# Tuning an antibody loop against a ubiquitin-like domain

The target is a ubiquitin-like domain-containing protein from unclassified Candidatus Arthromitus; the sequence below may be only one domain of it. The binder is an antibody Fv, with heavy-chain residues marked H: and light-chain residues marked L:, numbered sequentially along each chain. Every structure here was modelled, and whether a change helped, hurt or made no difference to binding was judged by computation, not experiment.

The site poses a mixed chemical problem. Target Phe17, Ile19 and Leu31 offer greasy surface, while target Asp16, Lys18 and Glu34 bring charge close beside it. A binder must bury the first group without leaving the second poorly matched. In the starting design, the third heavy-chain loop (CDR-H3) did much of this work: its backbone hydrogen-bonded with the backbones of target Asp16, Lys18 and Ser20, and its side chains packed nearby. The first light-chain loop (CDR-L1) sat against target Tyr3.

Target sequence: MVYIQVCIPEKNRIYDFKISTQLNIATLKSLILEAVYNVKYDNEFIRENYLFLSFNDNKKLEDDLTIDDYAIHNGEKFLLI

Starting design: VH: QVQLVQSGAEVKKPGSSVKVSCKASGGTFSRHAISWVRQAPGQGLEWMGWIILSSGETNYAQKFQGRVIITADESSNTAYMELNSLKSEDTAVYYCAKGGFASFSNYAIEYLTPIDIWGQGTMVTVSS VL: DIVLTQTPLSLPVSLGDQASISCRSSQSLLDSDGFSVYHWYLQKPGQSPKLLIYKVSNRESGVPDRFSGSGSGTDFTLKISRVEAEDLGVYFCSQRTFDLTTTFGAGTKLELK

## 1. H:I109G

This variant replaced H:Ile109 in CDR-H3 with glycine. The isoleucine had packed on target Phe17, Ile19 and Leu31.

The substitution was predicted to destabilize the complex, so the starting design remained the best design so far. H:Gly109 only grazed target Met1, Lys18 and Ile19. H:Phe104 now packed on target Phe17 and Leu31, but this did not make up the difference. The likely reason is size: glycine has no side chain to cover the greasy surface.

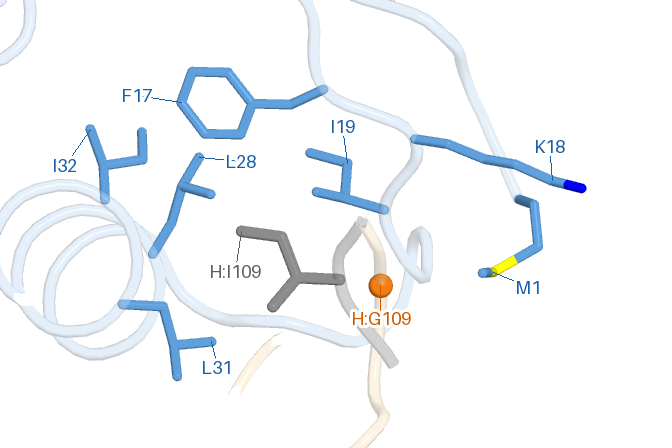
H:I109G beside target Phe17, Ile19 and Leu31, with the old side chain in gray, the new residue in orange and the target in blue. These views use one predicted model apiece and draw its polar contacts as dashes; the text follows the consensus of the predictions, so the two can differ.

## 2. H:E110D

Next door, H:Glu110 became aspartate, which keeps the negative charge on a shorter side chain. The glutamate's listed contact was a hydrogen bond between its backbone and that of target Lys18.

The complex was again predicted to be destabilized, and the substitution was dropped. Yet the backbone hydrogen bond survived, and H:Tyr107 even gained packing on target Leu31. The contacts do not explain the result; the shorter reach of aspartate is one possible factor.

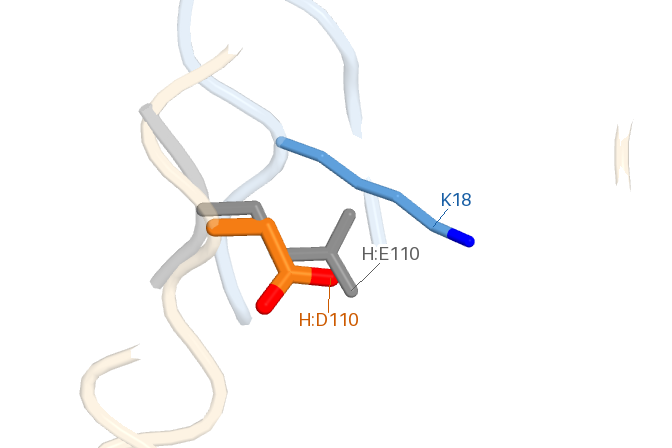
H:E110D beside target Lys18.

## 3. H:F29Y, H:R31I, H:E110Q and H:Y111A

Four substitutions came together. H:Phe29, in CDR-H1, had no steady target contact. H:Arg31, in the same loop, formed a salt bridge with target Glu34 but sat near the like-charged target Lys40. H:Glu110 held its backbone bond to target Lys18, and H:Tyr111 packed on target Tyr15, Phe17 and Ala35.

The variant was predicted to leave stability about unchanged, so it was not carried forward. H:Ile31 packed on target Glu34 in place of the salt bridge, H:Gln110 kept the backbone bond and packed on target Lys18, and H:Ala111 touched only target Phe17. H:Tyr29 still made no steady contact. Small gains may have offset the losses, but the four effects cannot be separated.

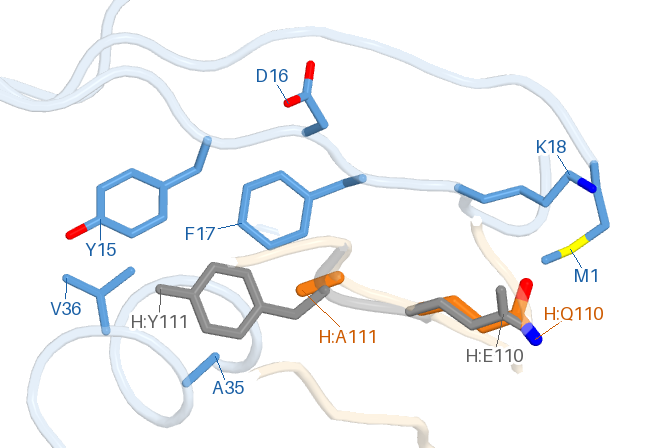
H:E110Q and H:Y111A near target Tyr15, Phe17, Lys18 and Ala35.

## 4. H:R31G, H:F101G, H:Y107K and L:F98Q

This variant again removed H:Arg31, with its salt bridge to target Glu34. It also replaced H:Phe101, which packed on target Leu31, Glu34 and Ala35; H:Tyr107, which packed on target Ser20; and L:Phe98 in CDR-L3, which packed on target Lys18.

No clear change in stability was predicted, and the best design so far stayed in place. That is surprising, because H:Gly31, H:Gly101 and L:Gln98 all lacked steady contacts, and H:Lys107 merely brushed target Met1. The contacts do not show why so much could be lost at so little predicted cost.

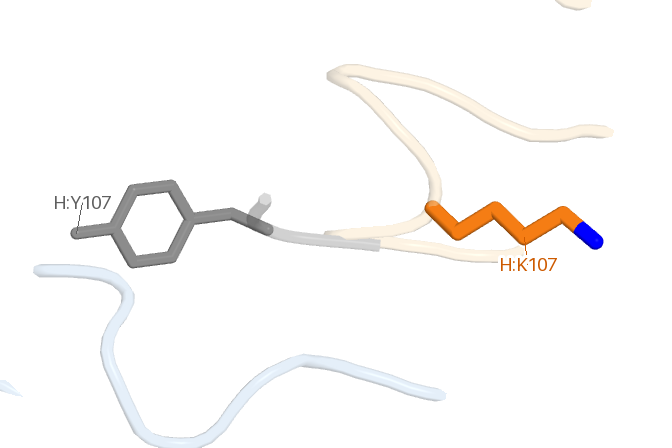
H:Y107K, with the old binder laid onto the new pose; no target residue is close enough to be drawn.

## 5. H:S30Q, H:R31Y, L:E60R and L:F98A

H:Ser30 had only skimmed target Glu34, and H:Arg31 had its salt bridge there. L:Glu60, in CDR-L2, formed a salt bridge with target Arg13, while L:Phe98 packed on target Lys18.

Together, these substitutions were predicted to destabilize the complex strongly, and none was kept. The model gave no reliable placement for the new residues, so their contacts cannot be read. One plausible contributor is charge: L:E60R swapped an acid for a base at a spot that had faced the basic target Arg13.

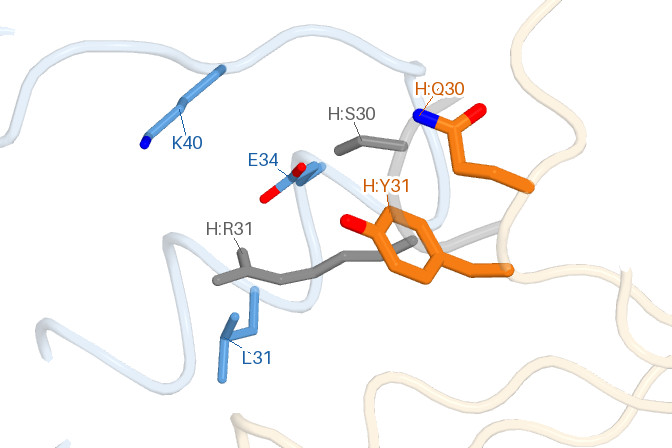
H:S30Q and H:R31Y near target Leu31, Glu34 and Lys40.

## 6. H:L112I

H:Leu112, near the end of CDR-H3, shared a backbone-to-backbone hydrogen bond with target Asp16. Here it was exchanged for isoleucine.

Predicted stability was about the same, and leucine stayed. H:Ile112 preserved the backbone bond, while elsewhere H:His32 packed on target Glu34 and H:Ala108 on target Met1. The neutral result probably reflects how alike the two side chains are in size and greasiness.

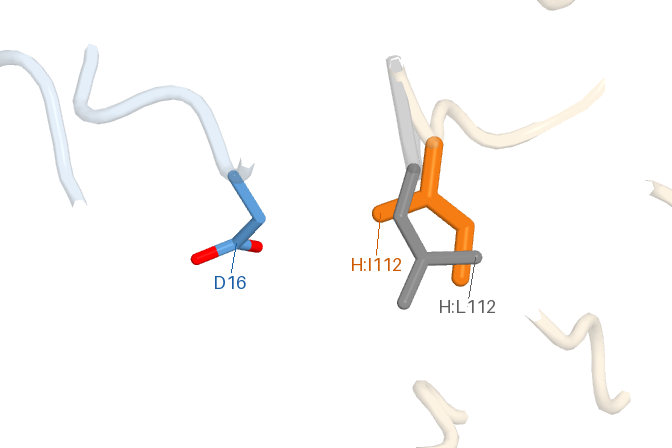
H:L112I beside target Asp16.

## 7. H:G27Y and H:T113D

H:Gly27, at the start of CDR-H1, lightly touched target Asn38. H:Thr113, in CDR-H3, had slight contact with target Arg13 and Tyr15. The variant introduced a large aromatic residue at the first position and an acid at the second.

The pair was predicted to destabilize the complex, so both were discarded. On paper each did its job: H:Tyr27 packed on target Asn38, and H:Asp113 formed a salt bridge with target Arg13. The contacts therefore do not account for the loss, a reminder that a new contact is not always a net gain.

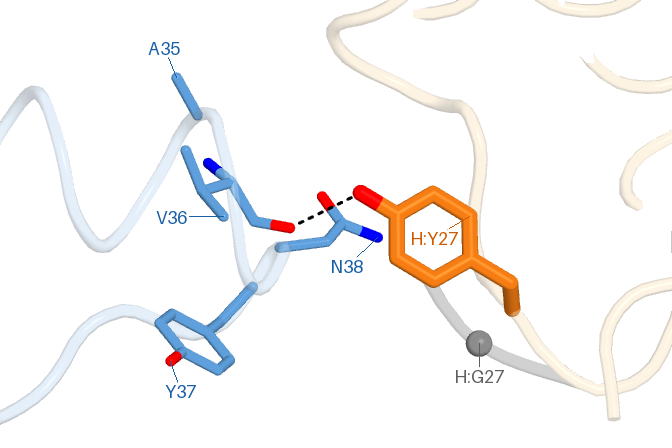
H:G27Y near target Ala35, Val36, Tyr37 and Asn38, with the old binder laid onto the new pose.

## 8. H:F101L and H:Y111S

Two aromatic residues of CDR-H3 changed here. H:Phe101 packed on target Leu31, Glu34 and Ala35, and H:Tyr111 on target Tyr15, Phe17 and Ala35.

The prediction was a destabilized complex, and the best design so far was unchanged. H:Leu101 lost steady contact, and H:Ser111 packed only on target Phe17. A small, polar serine is probably a poor match for that greasy neighbour, though the variant does not separate the two substitutions.

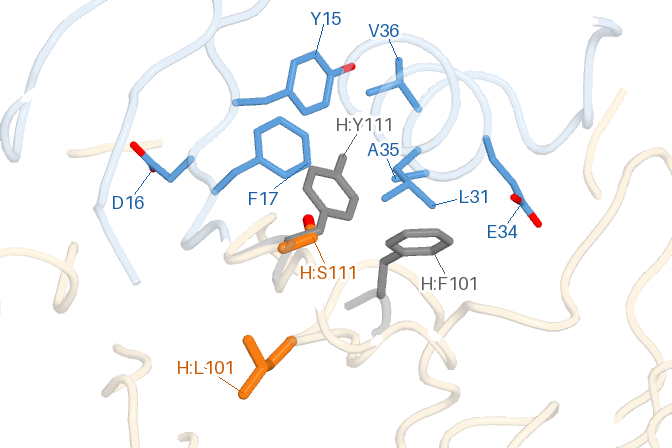
H:F101L and H:Y111S near target Tyr15, Phe17, Leu31 and Ala35.

## 9. H:G27L, H:F101N, H:A108M and L:F98D

H:Gly27 had grazed target Asn38, H:Phe101 had packed on target Leu31, Glu34 and Ala35, and L:Phe98 had packed on target Lys18. H:Ala108 shared a backbone hydrogen bond with target Ser20, and methionine gave that position a longer side chain.

This combination, too, was predicted to destabilize the complex and went no further. H:Met108 kept the backbone bond and packed on target Leu23 and Leu31, but H:Leu27, H:Asn101 and L:Asp98 made no steady contact. Variant 4 lost contact at H:101 and L:98 without a clear penalty, so those losses alone do not explain the outcome.

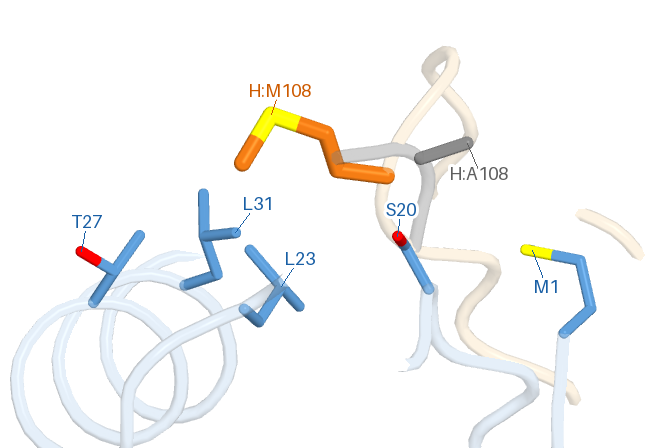
H:A108M near target Met1, Ser20, Leu23 and Leu31.

## 10. H:H32R and H:Y111S

The side chain of H:His32, in CDR-H1, hydrogen-bonded to the backbone of target Glu34 and Ala35; the residue also hydrogen-bonded to and packed on target Asn38. H:Tyr111, packed on target Tyr15, Phe17 and Ala35, again became serine.

The two substitutions were predicted to destabilize the complex and were not retained. H:Arg32 kept hydrogen bonds to the target Ala35 backbone and to target Asn38, but lost the one at target Glu34. H:Ser111 only grazed target Asp16. The loss of the large aromatic side chain at H:111 may have contributed.

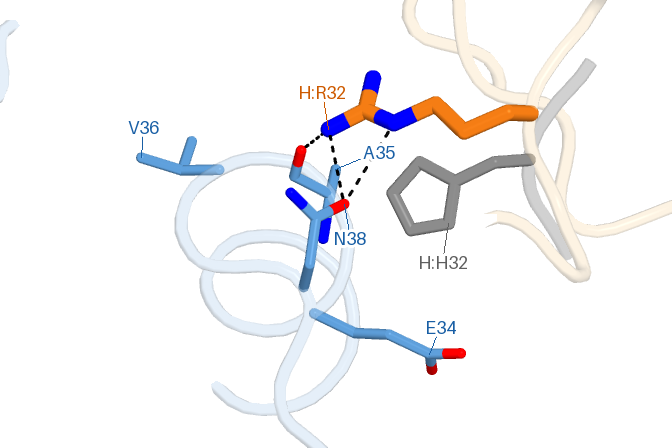
H:H32R near target Glu34, Ala35 and Asn38.

## 11. H:F101M, H:I109P, H:L112M and L:Y54H

Three substitutions fell in CDR-H3: at H:Phe101, packed on target Leu31, Glu34 and Ala35; at H:Ile109, packed on target Phe17, Ile19 and Leu31; and at H:Leu112, backbone-bonded to target Asp16. The fourth replaced L:Tyr54, a framework residue that brushed target Arg13 and Ile14.

The variant was predicted to destabilize the complex strongly and was rejected. With no dependable pose, the new contacts are unknown. Proline is smaller than isoleucine and probably covers less of the greasy patch, in line with the result for H:I109G, but the other substitutions may matter as much.

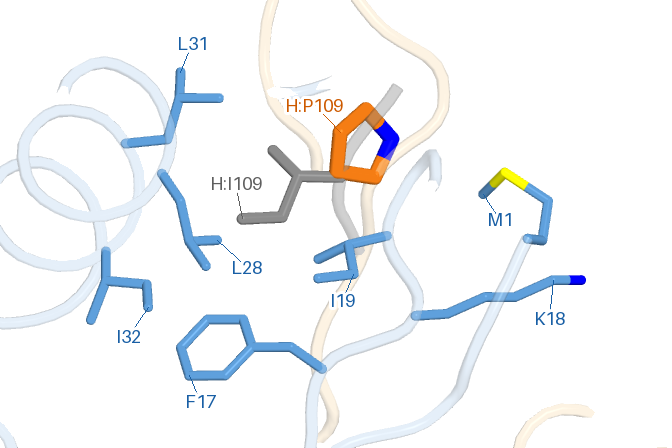
H:I109P near target Phe17, Ile19, Leu31 and Ile32.

## 12. H:H32F, H:N106K, H:A108G and L:F98N

H:His32 supplied its hydrogen bonds at target Glu34, Ala35 and Asn38. H:Asn106 barely met target Ser20, H:Ala108 was backbone-bonded to that same residue, and L:Phe98 packed on target Lys18.

A strong destabilization was predicted, and the starting design stayed the best so far. Again the model could not place the new residues dependably. Phenylalanine's nonpolar side chain cannot replace histidine's hydrogen bonds, which may be part of the cause.

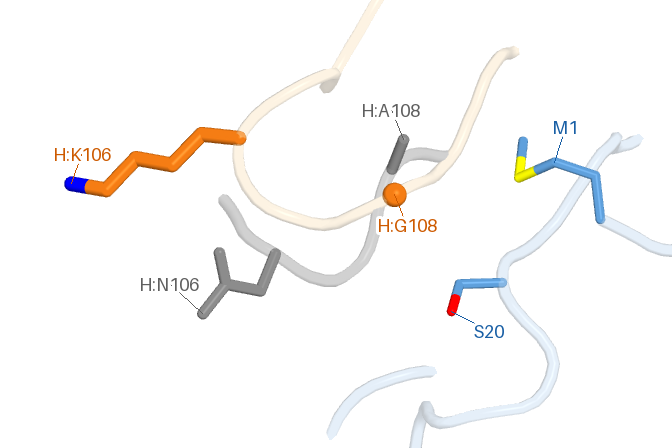
H:N106K and H:A108G near target Met1 and Ser20.

## 13. H:Y111K and L:F35V

H:Tyr111, packed on target Tyr15, Phe17 and Ala35, became lysine. In CDR-L1, L:Phe35, packed on target Tyr3 and Gln5, became the smaller valine.

The pair was predicted to stabilize the complex greatly, and both substitutions were carried forward. H:Lys111 kept all the old packing, and its side chain added a hydrogen bond to the backbone of target Ala35. L:Val35 kept only target Tyr3. The pose also shifted, bringing H:Ile109 onto target Ile32 and H:Leu112 onto target Tyr3. Lysine's long nonpolar stem and charged tip probably suit this mixed surface, but the credit cannot be divided.

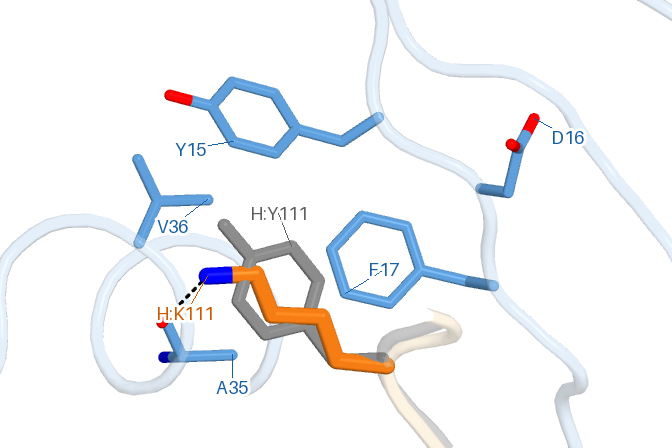
H:Y111K near target Tyr15, Phe17 and Ala35.

## 14. H:S103I, H:K111L, L:V35Y and L:L100R

The new best design so far was changed at four places. H:Ser103 and L:Leu100 had no steady target contact. H:Lys111 had the packing and hydrogen bond just described, and L:Val35 packed on target Tyr3.

This variant was predicted to stabilize the complex further, and all four substitutions were kept. H:Leu111 still packed on target Tyr15 and Phe17 but gave up target Ala35. L:Tyr35 packed on target Tyr3 and Asp16, and L:Asp33 gained a salt bridge with target Lys18. H:Ile103 and L:Arg100 remained without steady contact. The new pairing of opposite charges may have helped, though no single substitution can claim the gain.

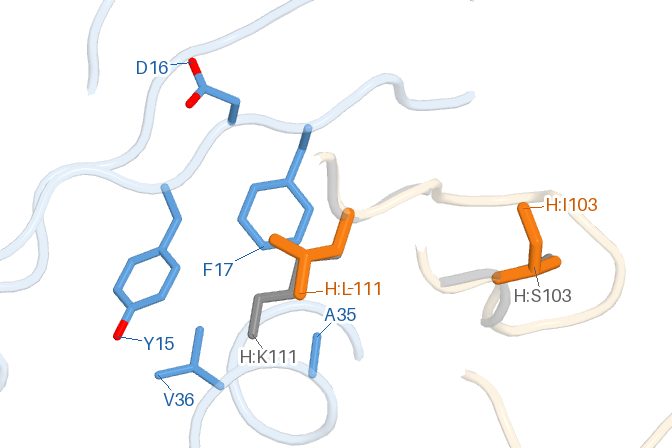
H:S103I and H:K111L near target Tyr15, Phe17 and Ala35.

## 15. H:S105G

A single substitution followed: H:Ser105, in CDR-H3 and packed on target Leu31, became glycine.

It was predicted to stabilize the complex and joined the best design so far. Because it was made alone, the effect belongs to this position. H:Gly105 only skimmed target Leu31, so direct contact does not explain the benefit. Serine's small polar side chain may simply have been of little use against a greasy leucine.

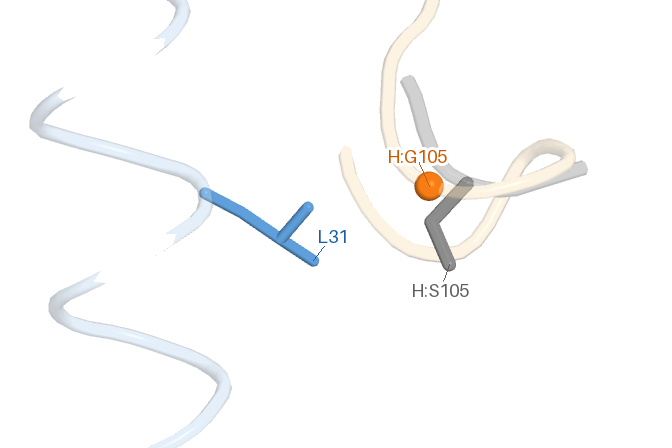
H:S105G beside target Leu31.

## 16. H:A108G, H:L111I, L:D31W and L:D33G

H:Ala108 was backbone-bonded to target Ser20 and packed on target Leu23, and H:Leu111 packed on target Tyr15 and Phe17. L:Asp31 and L:Asp33, both in CDR-L1, formed salt bridges with target Lys18; L:Asp33 also packed on target Tyr3 and Asn74.

The variant was predicted to destabilize the complex, leaving the previous design in place. H:Gly108 kept its backbone bond but lost target Leu23, and H:Ile111 exchanged target Tyr15 for Ala35. L:Trp31 grazed target Tyr3, and L:Gly33 skimmed target Asn74 and Gly75. Removing both acids that had faced the basic target Lys18 is a likely contributor.

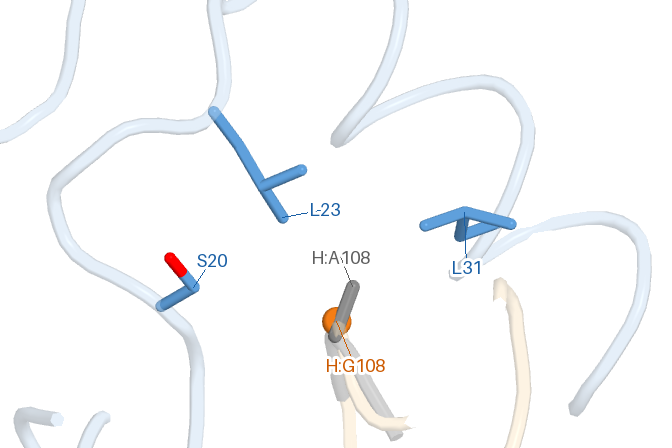
H:A108G near target Ser20, Leu23 and Leu31.

## 17. H:I103S and L:Y35F

H:Ile103 made no steady target contact, and here it reverted to serine. L:Tyr35, packed on target Tyr3 and Asp16, lost its hydroxyl group by becoming phenylalanine.

The predicted effect was destabilizing, so isoleucine and tyrosine stayed. L:Phe35 packed only on target Tyr3, and the salt bridge between L:Asp33 and target Lys18 disappeared. The loss of that charge pairing may have weakened the predicted complex, but the variant does not show which substitution was responsible.

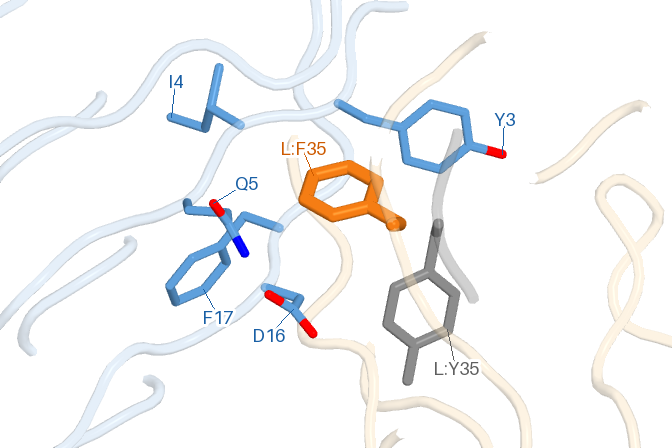
L:Y35F near target Tyr3, Gln5 and Asp16.

## 18. H:E110Y and L:Y35F

The same light-chain substitution appeared with a different partner. H:Glu110 was backbone-bonded to target Lys18, and L:Tyr35 packed on target Tyr3 and Asp16.

Once more the complex was predicted to be destabilized, and neither substitution was adopted. H:Tyr110 kept the backbone bond and packed on target Met1 and Lys18, while L:Phe35 held target Tyr3 and Asp16 and added Gly75. Even so, L:Asp33 again lost its salt bridge with target Lys18, which may have outweighed the added packing.

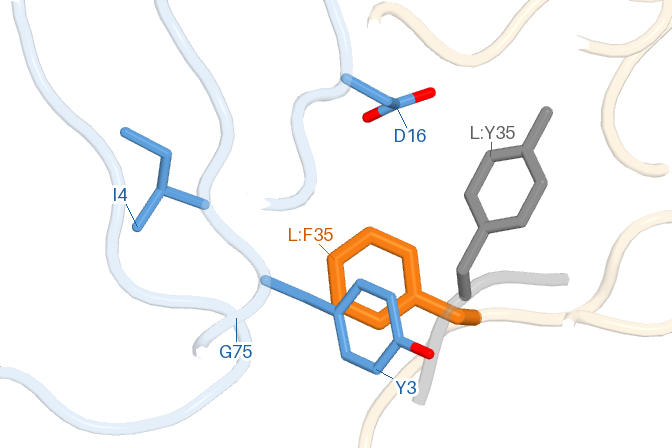
L:Y35F near target Tyr3, Asp16 and Gly75.

## The overall best design

The best design overall was the one reached with H:S105G. Relative to the start it carries H:S103I, H:S105G, H:Y111L, L:F35Y and L:L100R, and it is predicted to stabilize the complex greatly.

Final design: VH: QVQLVQSGAEVKKPGSSVKVSCKASGGTFSRHAISWVRQAPGQGLEWMGWIILSSGETNYAQKFQGRVIITADESSNTAYMELNSLKSEDTAVYYCAKGGFAIFGNYAIELLTPIDIWGQGTMVTVSS VL: DIVLTQTPLSLPVSLGDQASISCRSSQSLLDSDGYSVYHWYLQKPGQSPKLLIYKVSNRESGVPDRFSGSGSGTDFTLKISRVEAEDLGVYFCSQRTFDRTTTFGAGTKLELK

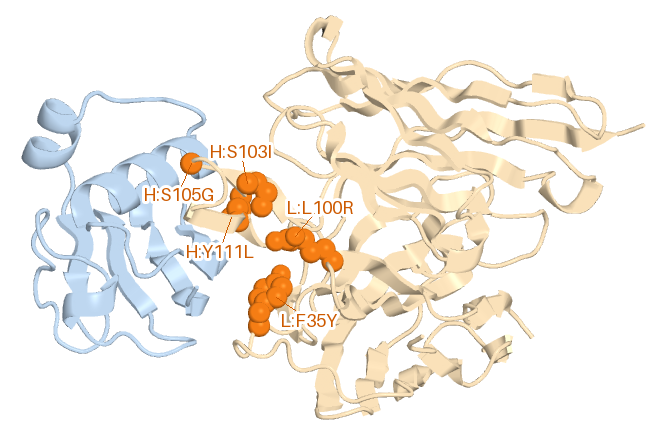
The whole final complex, with the target in pale blue, the binder in pale orange and the side chains that differ from the start as orange spheres.

## What this target wants from a binder

The predictions favor a CDR-H3 that buries greasy side chains while its backbone bonds to target Asp16, Lys18 and Ser20. H:109 should carry a sizeable nonpolar residue: isoleucine packs on target Phe17, Ile19, Leu31 and Ile32, and glycine alone was costly. H:112 accepted leucine or isoleucine equally. At H:111, leucine and lysine appeared in improved designs, while serine appeared only in weakened ones; those substitutions always had company, so the preference is tentative. Glycine is favored at H:105 and glutamate over aspartate at H:110, both from single substitutions, though the contacts explain neither.

In CDR-L1, the predictions favor acids at L:31 and L:33 to face target Lys18, and tyrosine at L:35 beside target Tyr3 and Asp16. Both variants with phenylalanine at L:35 in the improved design lost ground and the L:Asp33 salt bridge, but each also carried another substitution.

Some contacts look less decisive. The salt bridge from H:Arg31 to target Glu34 was lost in two variants without clear harm, and packing from H:Phe101 and L:Phe98 was lost in one. The predictions advise against trimming H:109, stripping the acids near target Lys18, or judging a substitution by its new contacts alone.